# Designing a minibinder for a DjlA domain protein

The target is a co-chaperone DjlA N-terminal domain-containing protein from Sorangium.

Target sequence: MTEAPELPDLSPDDCHPRAAAALTDAFFWSLTDETAPFGNETAHETLTAFRDFRDEHPRGSPLELLDELLARWEVESAHWNAVDAAEVQALGEEDEYGLLTRDEAILALAFSQIVTEGRLDPEVRRRALLALARQALPAVLSAFEGRALERALRIDRMRAVLSARWD

Starting binder: MSKLSPRLLEAAEYFRENYELNPDGSAELTPELFKSRREIMEKFGLTFGEYRKVFWYVRRLVQ

All structures and binding outcomes here are computed predictions, not measurements.

## The binder's loop and the central acidic patch

Problem: How does the starting binder fare with tyrosine in place of Ser26 and serine in place of Glu28?

Solution: This mutant is predicted to bind more weakly. Ser26 only grazes the target, but Glu28 rests against target Asp33 and forms a salt bridge with target Arg147. Serine cannot supply that charge, though the mutant has no reliable pose and neither change is tested alone.

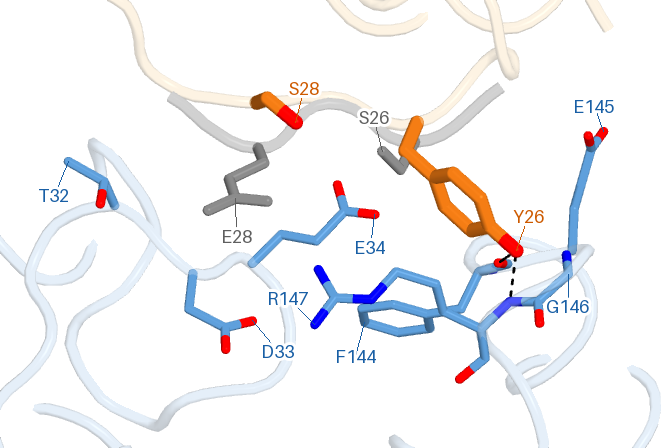
Tyrosine in place of Ser26 and serine in place of Glu28 near target Asp33, Glu34 and Arg147, with old side chains gray, new ones orange and target residues blue. Only one of the repeated predictions is pictured each time, with dashes for its possible hydrogen bonds; some don't hold up in repeat predictions, and the text doesn't count them.

Problem: What does phenylalanine in place of the binder's Leu29 do?

Solution: It is predicted to weaken binding. Leu29 lies against target Thr32 and Glu41 and shares a backbone hydrogen bond with that threonine. A rigid ring may fit poorly here, although its placement is uncertain.

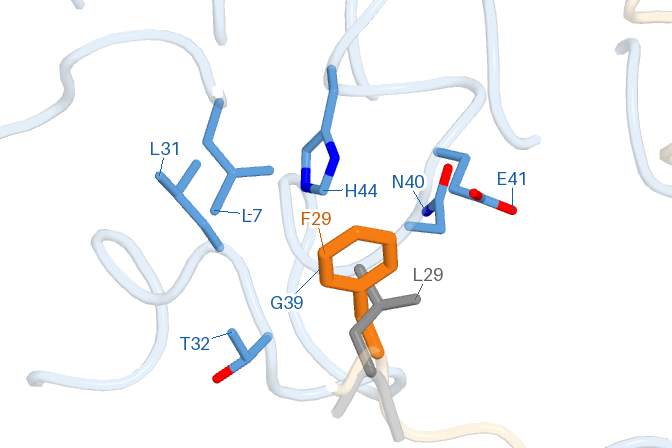
Phenylalanine in place of Leu29, near target Thr32 and Glu41.

Problem: What if the binder has glutamate in place of Ser26, methionine in place of Leu29 and methionine in place of Phe48?

Solution: Predicted binding is much weaker, with no dependable pose. Phe48, on helix 3, nestles among target Glu41, Thr42, Glu45 and Trp73. Flexible methionine may not match that broad contact, and the added glutamate may repel target Glu34.

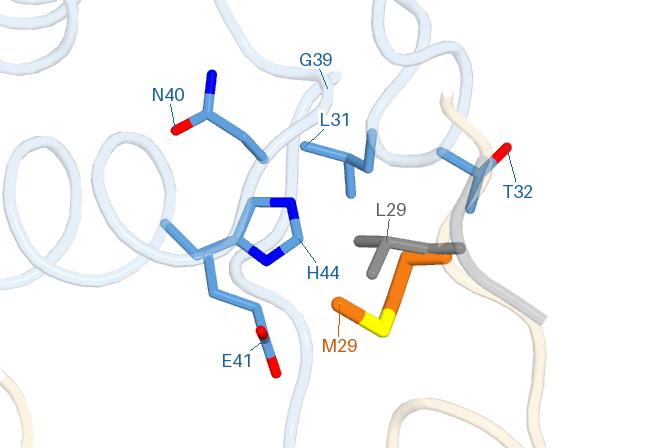
Methionine in place of Leu29, overlaid on the earlier pose near target Thr32 and Glu41.

Problem: How does the binder respond to glutamine in place of Leu29, glutamine in place of Arg38 and tyrosine in place of Arg52?

Solution: The mutant is predicted to bind far more weakly, and its position is unresolved. Arg38 hardly reaches the target, whereas Arg52 forms salt bridges with target Glu41 and Glu104 and a hydrogen bond with target Thr42. Losing that charge plausibly hurts, as may making position 29 polar.

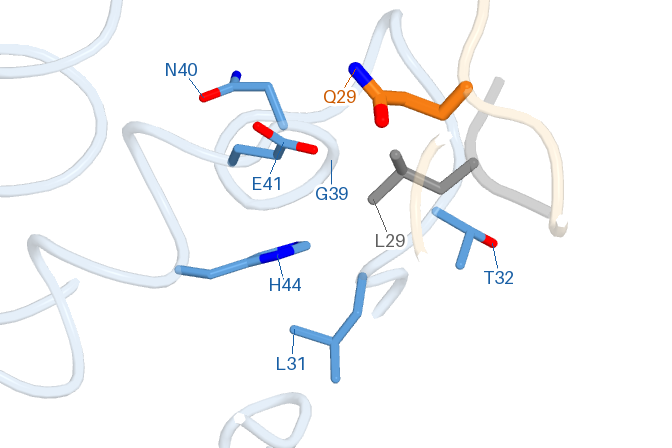
Glutamine in place of Leu29, near target Thr32 and Glu41.

Problem: What follows from histidine in place of Ser26 and asparagine in place of Glu28 in the binder's loop?

Solution: Together they are predicted to weaken binding. His26 makes hydrogen bonds to target Glu34 and the backbone of target Phe144, but Asn28 loses the salt bridge to target Arg147. Binder Arg60 also leaves target Ala143. Added contacts evidently do not guarantee a gain.

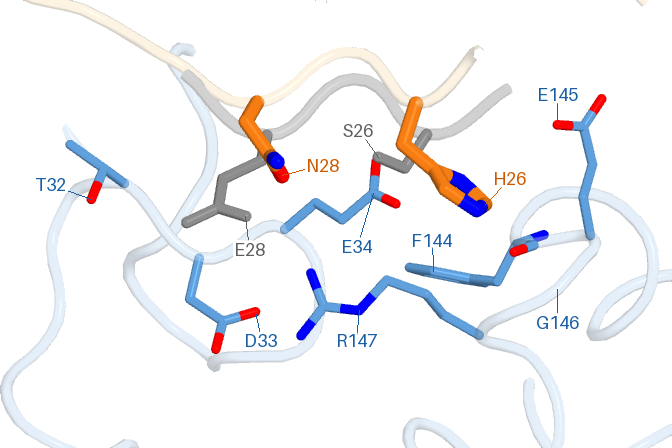
Histidine in place of Ser26 and asparagine in place of Glu28, near target Glu34, Phe144 and Arg147.

Problem: What is the effect of phenylalanine in place of the binder's Tyr51?

Solution: This mutant is predicted to bind more weakly. Tyr51, on helix 3, both touches target Glu41 and hydrogen-bonds to it. Only the hydroxyl is removed, suggesting that this bond matters, though no trustworthy pose confirms it.

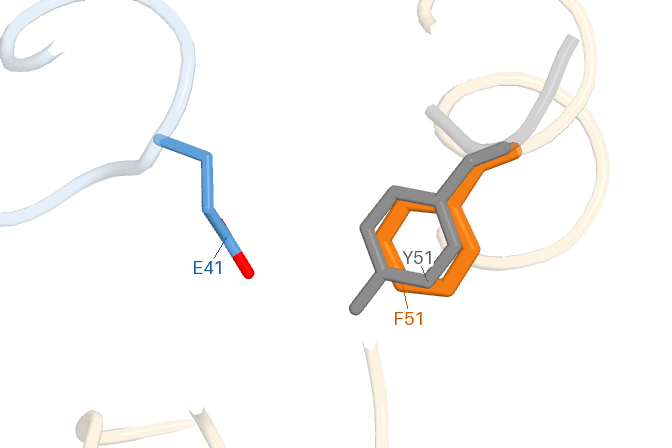
Phenylalanine in place of Tyr51, beside target Glu41.

Problem: How does a binder fare with lysine in place of Glu28, tyrosine in place of Arg37 and isoleucine in place of Arg52?

Solution: These changes are predicted to weaken binding greatly, leaving the pose uncertain. Arg37, on helix 2, pairs with target Glu41 and Glu45, so the acidic patch loses two positive partners. Lys28 may also repel target Arg147. The starting design remains the current lead.

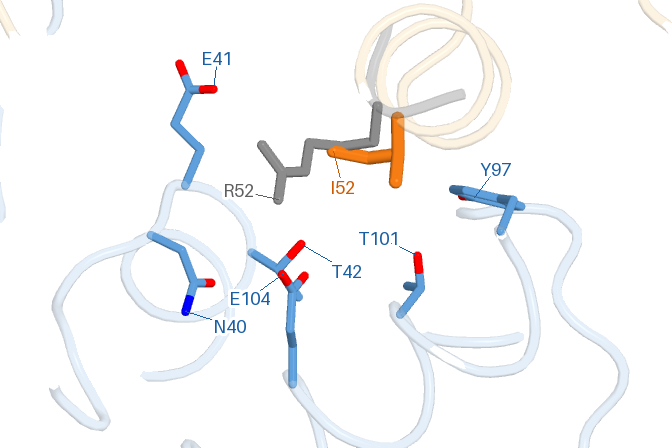
Isoleucine in place of Arg52, overlaid on the earlier pose near target Glu41, Thr42 and Glu104.

## Helix 2 and helix 3

Problem: What happens with phenylalanine in place of Leu33 and lysine in place of Arg38, both on the binder's helix 2?

Solution: The mutant is predicted to bind much more tightly and becomes the current lead. Leu33 has no lasting target contact, whereas Phe33 lies against target Glu41, perhaps covering its hydrocarbon stem. Lys38 reaches target Thr2, so either change could contribute. Binder Glu28 loses its salt bridge, which suggests that pairing is dispensable.

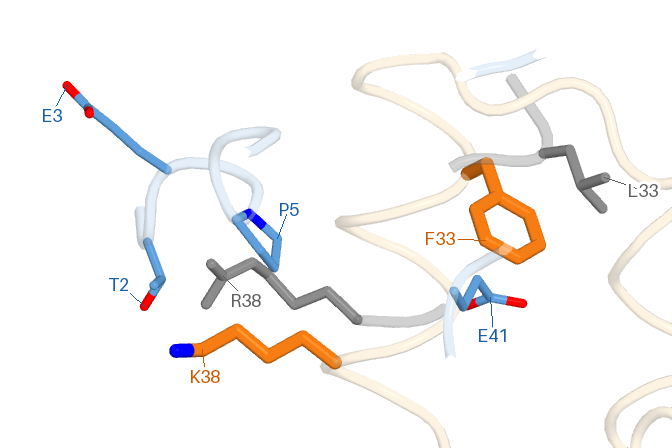
Phenylalanine in place of Leu33 and lysine in place of Arg38, with target Thr2, Pro5 and Glu41.

Problem: How does the current lead fare with glutamine in place of Phe33 and aspartate in place of Phe48?

Solution: Binding is predicted to weaken sharply, and no clear pose emerges. Two rings that touch target Glu41 disappear, and aspartate probably brings an unwelcome negative charge near target Glu41 and Glu45.

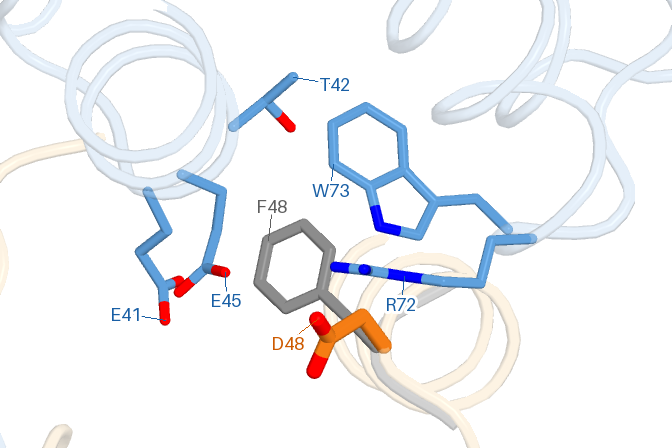
Aspartate in place of Phe48, overlaid on the earlier pose near target Glu41, Glu45 and Trp73.

Problem: What about alanine in place of the binder's Phe48 and lysine in place of its Arg59?

Solution: This mutant is predicted to bind far more weakly, without a settled pose. Alanine is probably too small to fill the space beside target Trp73. Lysine keeps the charge but may not reach both partners of Arg59, target Glu34 and the backbone of target Ala143.

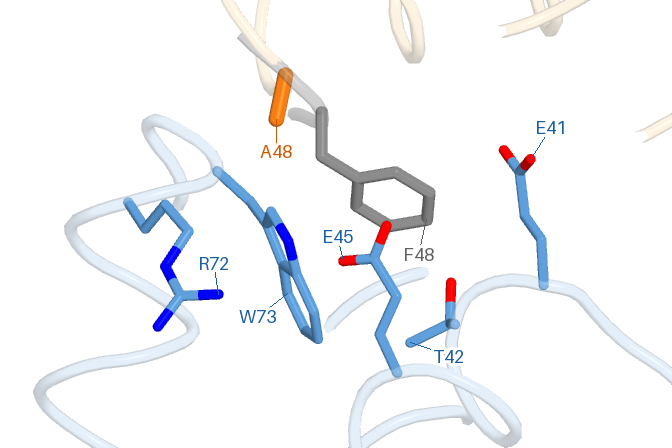
Alanine in place of Phe48, near target Glu41, Thr42, Glu45 and Trp73.

Problem: What does lysine in place of the binder's Glu50 do?

Solution: It is predicted to strengthen binding, and the current lead now carries it. Glu50 sits on helix 3 close to another negative charge, target Glu74. Lys50 only brushes that residue and target Trp73, so relief of repulsion is the likely benefit.

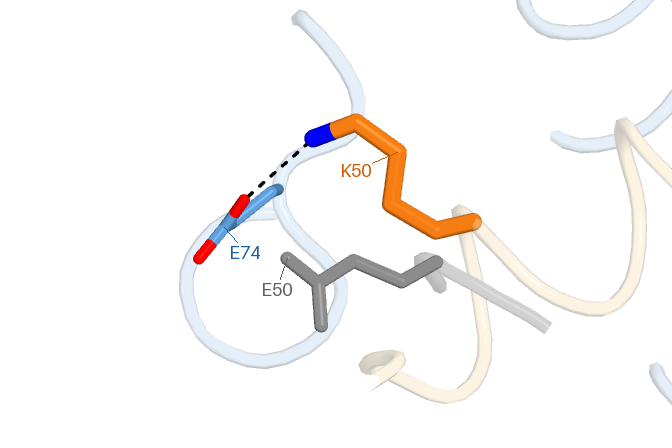
Lysine in place of Glu50, beside target Glu74.

## The interface rim and its neighbors

Problem: What is the effect of asparagine in place of the binder's Thr30?

Solution: Predicted binding becomes much weaker. Neither side chain at this loop position steadily touches the target. Binder Phe34 loses target Glu6 while binder Arg37 gains contacts, which does not explain so large a drop. Threonine may help position the start of helix 2.

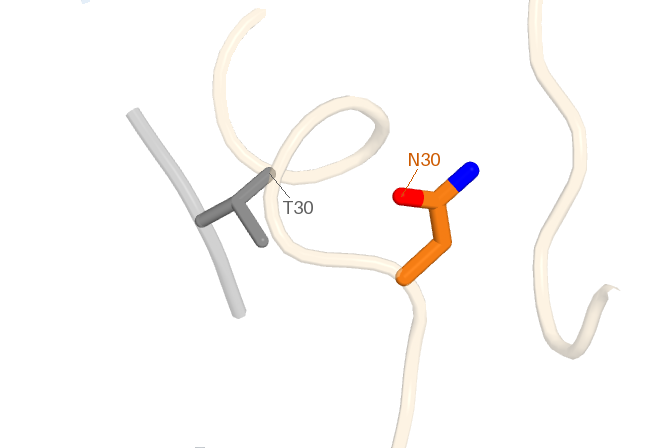
Asparagine in place of Thr30, with the old binder overlaid on the new pose and no target residue close enough to draw.

Problem: How does the binder fare with glycine in place of Leu29 and tyrosine in place of Phe55?

Solution: The mutant is predicted to bind much more weakly. Gly29 gives up most of the contact with target Thr32 and may loosen the loop. Tyr55, on helix 3, remains marginal, just skimming target Glu34 and Glu41. Their separate effects are unknown.

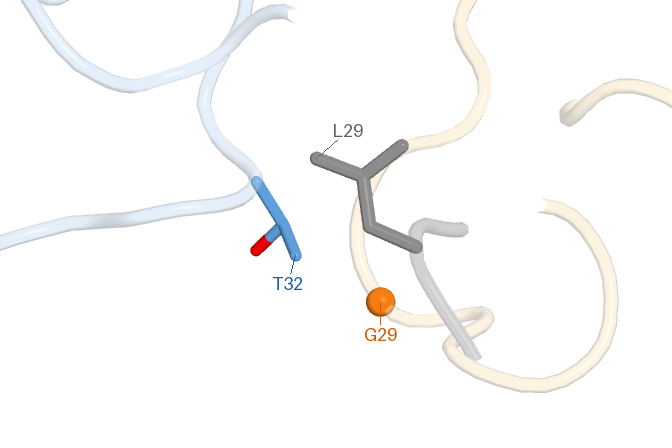
Glycine in place of Leu29 near target Thr32, with the old binder overlaid on the new pose.

Problem: What results from glutamate in place of Lys35, asparagine in place of Thr47 and lysine in place of Arg52 in the binder?

Solution: The trio is predicted to strengthen binding, and all three pass into the current lead. Asn47, just before helix 3, trades a hydrogen bond to the backbone of target Trp73 for one to target Glu74. Lys52 keeps the bonds to target Thr42 and Glu104 but releases target Glu41. Position 35 stays clear of the target. No single change can be credited.

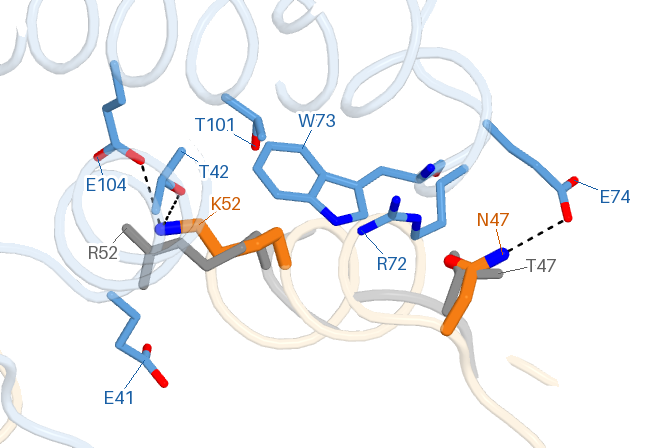
Asparagine in place of Thr47 and lysine in place of Arg52, with target Thr42, Trp73, Glu74 and Glu104.

Problem: What if the binder has histidine in place of Tyr19, asparagine in place of Thr30 and methionine in place of Ser36?

Solution: It is predicted to bind far more weakly. None of these positions holds a steady target contact before or after, yet binder Ser2 and Leu4 leave target Tyr97. The cause is presumably indirect, and Asn30, already costly alone, may suffice.

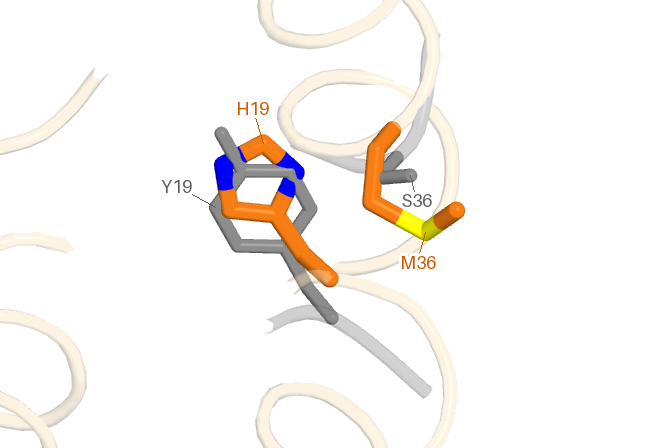
Histidine in place of Tyr19 and methionine in place of Ser36, with no target residue close enough to draw.

Problem: What does alanine in place of the binder's Phe34 do?

Solution: It is predicted to weaken binding greatly. Phe34 extends from helix 2 onto target Glu6 and Leu7. A methyl group probably cannot replace that hydrophobic contact, though the mutant's pose is unreliable.

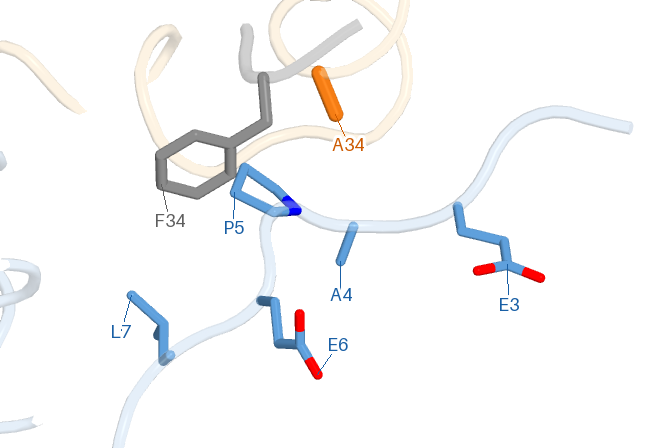
Alanine in place of Phe34, near target Glu6 and Leu7.

Problem: How does the binder fare with glutamine in place of Arg59?

Solution: This mutant is predicted to bind much more weakly. Shorter and uncharged, Gln59 keeps neither the salt bridge to target Glu34 nor the hydrogen bond to the backbone of target Ala143. The pose shifts, suggesting that arginine anchors this end of helix 3.

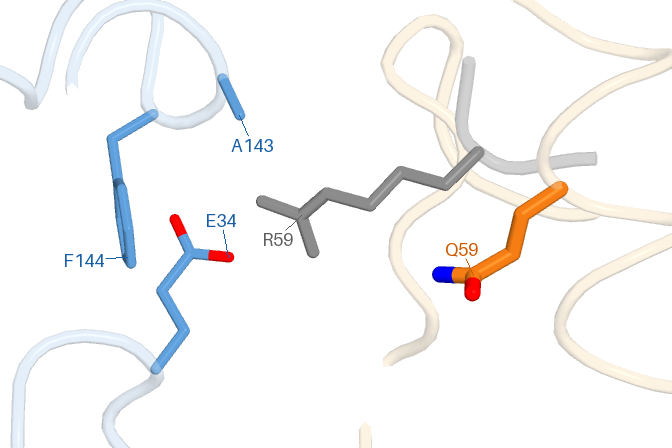
Glutamine in place of Arg59, near target Glu34, Ala143 and Phe144.

## What the target wants

The best design carries Phe33, Glu35, Lys38, Asn47, Lys50 and Lys52. It is predicted to bind much more tightly than the starting binder, with a confidently modelled interface.

Final binder: MSKLSPRLLEAAEYFRENYELNPDGSAELTPEFFESRKEIMEKFGLNFGKYKKVFWYVRRLVQ

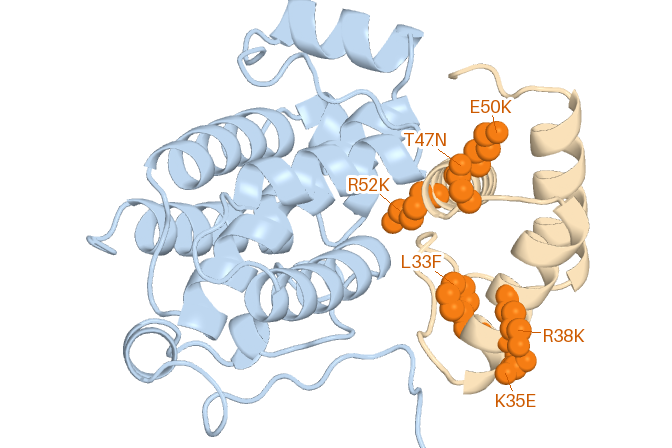
The final complex, with the target pale blue, the binder pale orange and side chains that differ from the start as orange spheres.

The predictions favor positive binder side chains facing this acidic surface: Arg37 at target Glu41, Lys50 at target Glu74, Lys52 at target Glu104 and Arg59 at target Glu34. Binder Lys53 and Arg60 likewise pair with target Asp95 and Glu96, though neither is varied.

They also favor broad nonpolar contacts, with binder Phe34 on target Leu7, binder Phe48 beside target Trp73 and binder Leu29 on target Thr32. Binder Phe33 and Tyr51 meet target Glu41, the tyrosine adding a hydrogen bond. Binder Trp56, also untested, covers target Tyr97 and Leu100.

The predictions argue against shrinking those rings, removing the Tyr51 hydroxyl, neutralizing binder positions 37, 52 or 59, and placing acids beside the target's glutamates, although some of this evidence comes only from combined changes. They also favor keeping binder Leu29 and Thr30, even though the threonine has no steady contact with the target.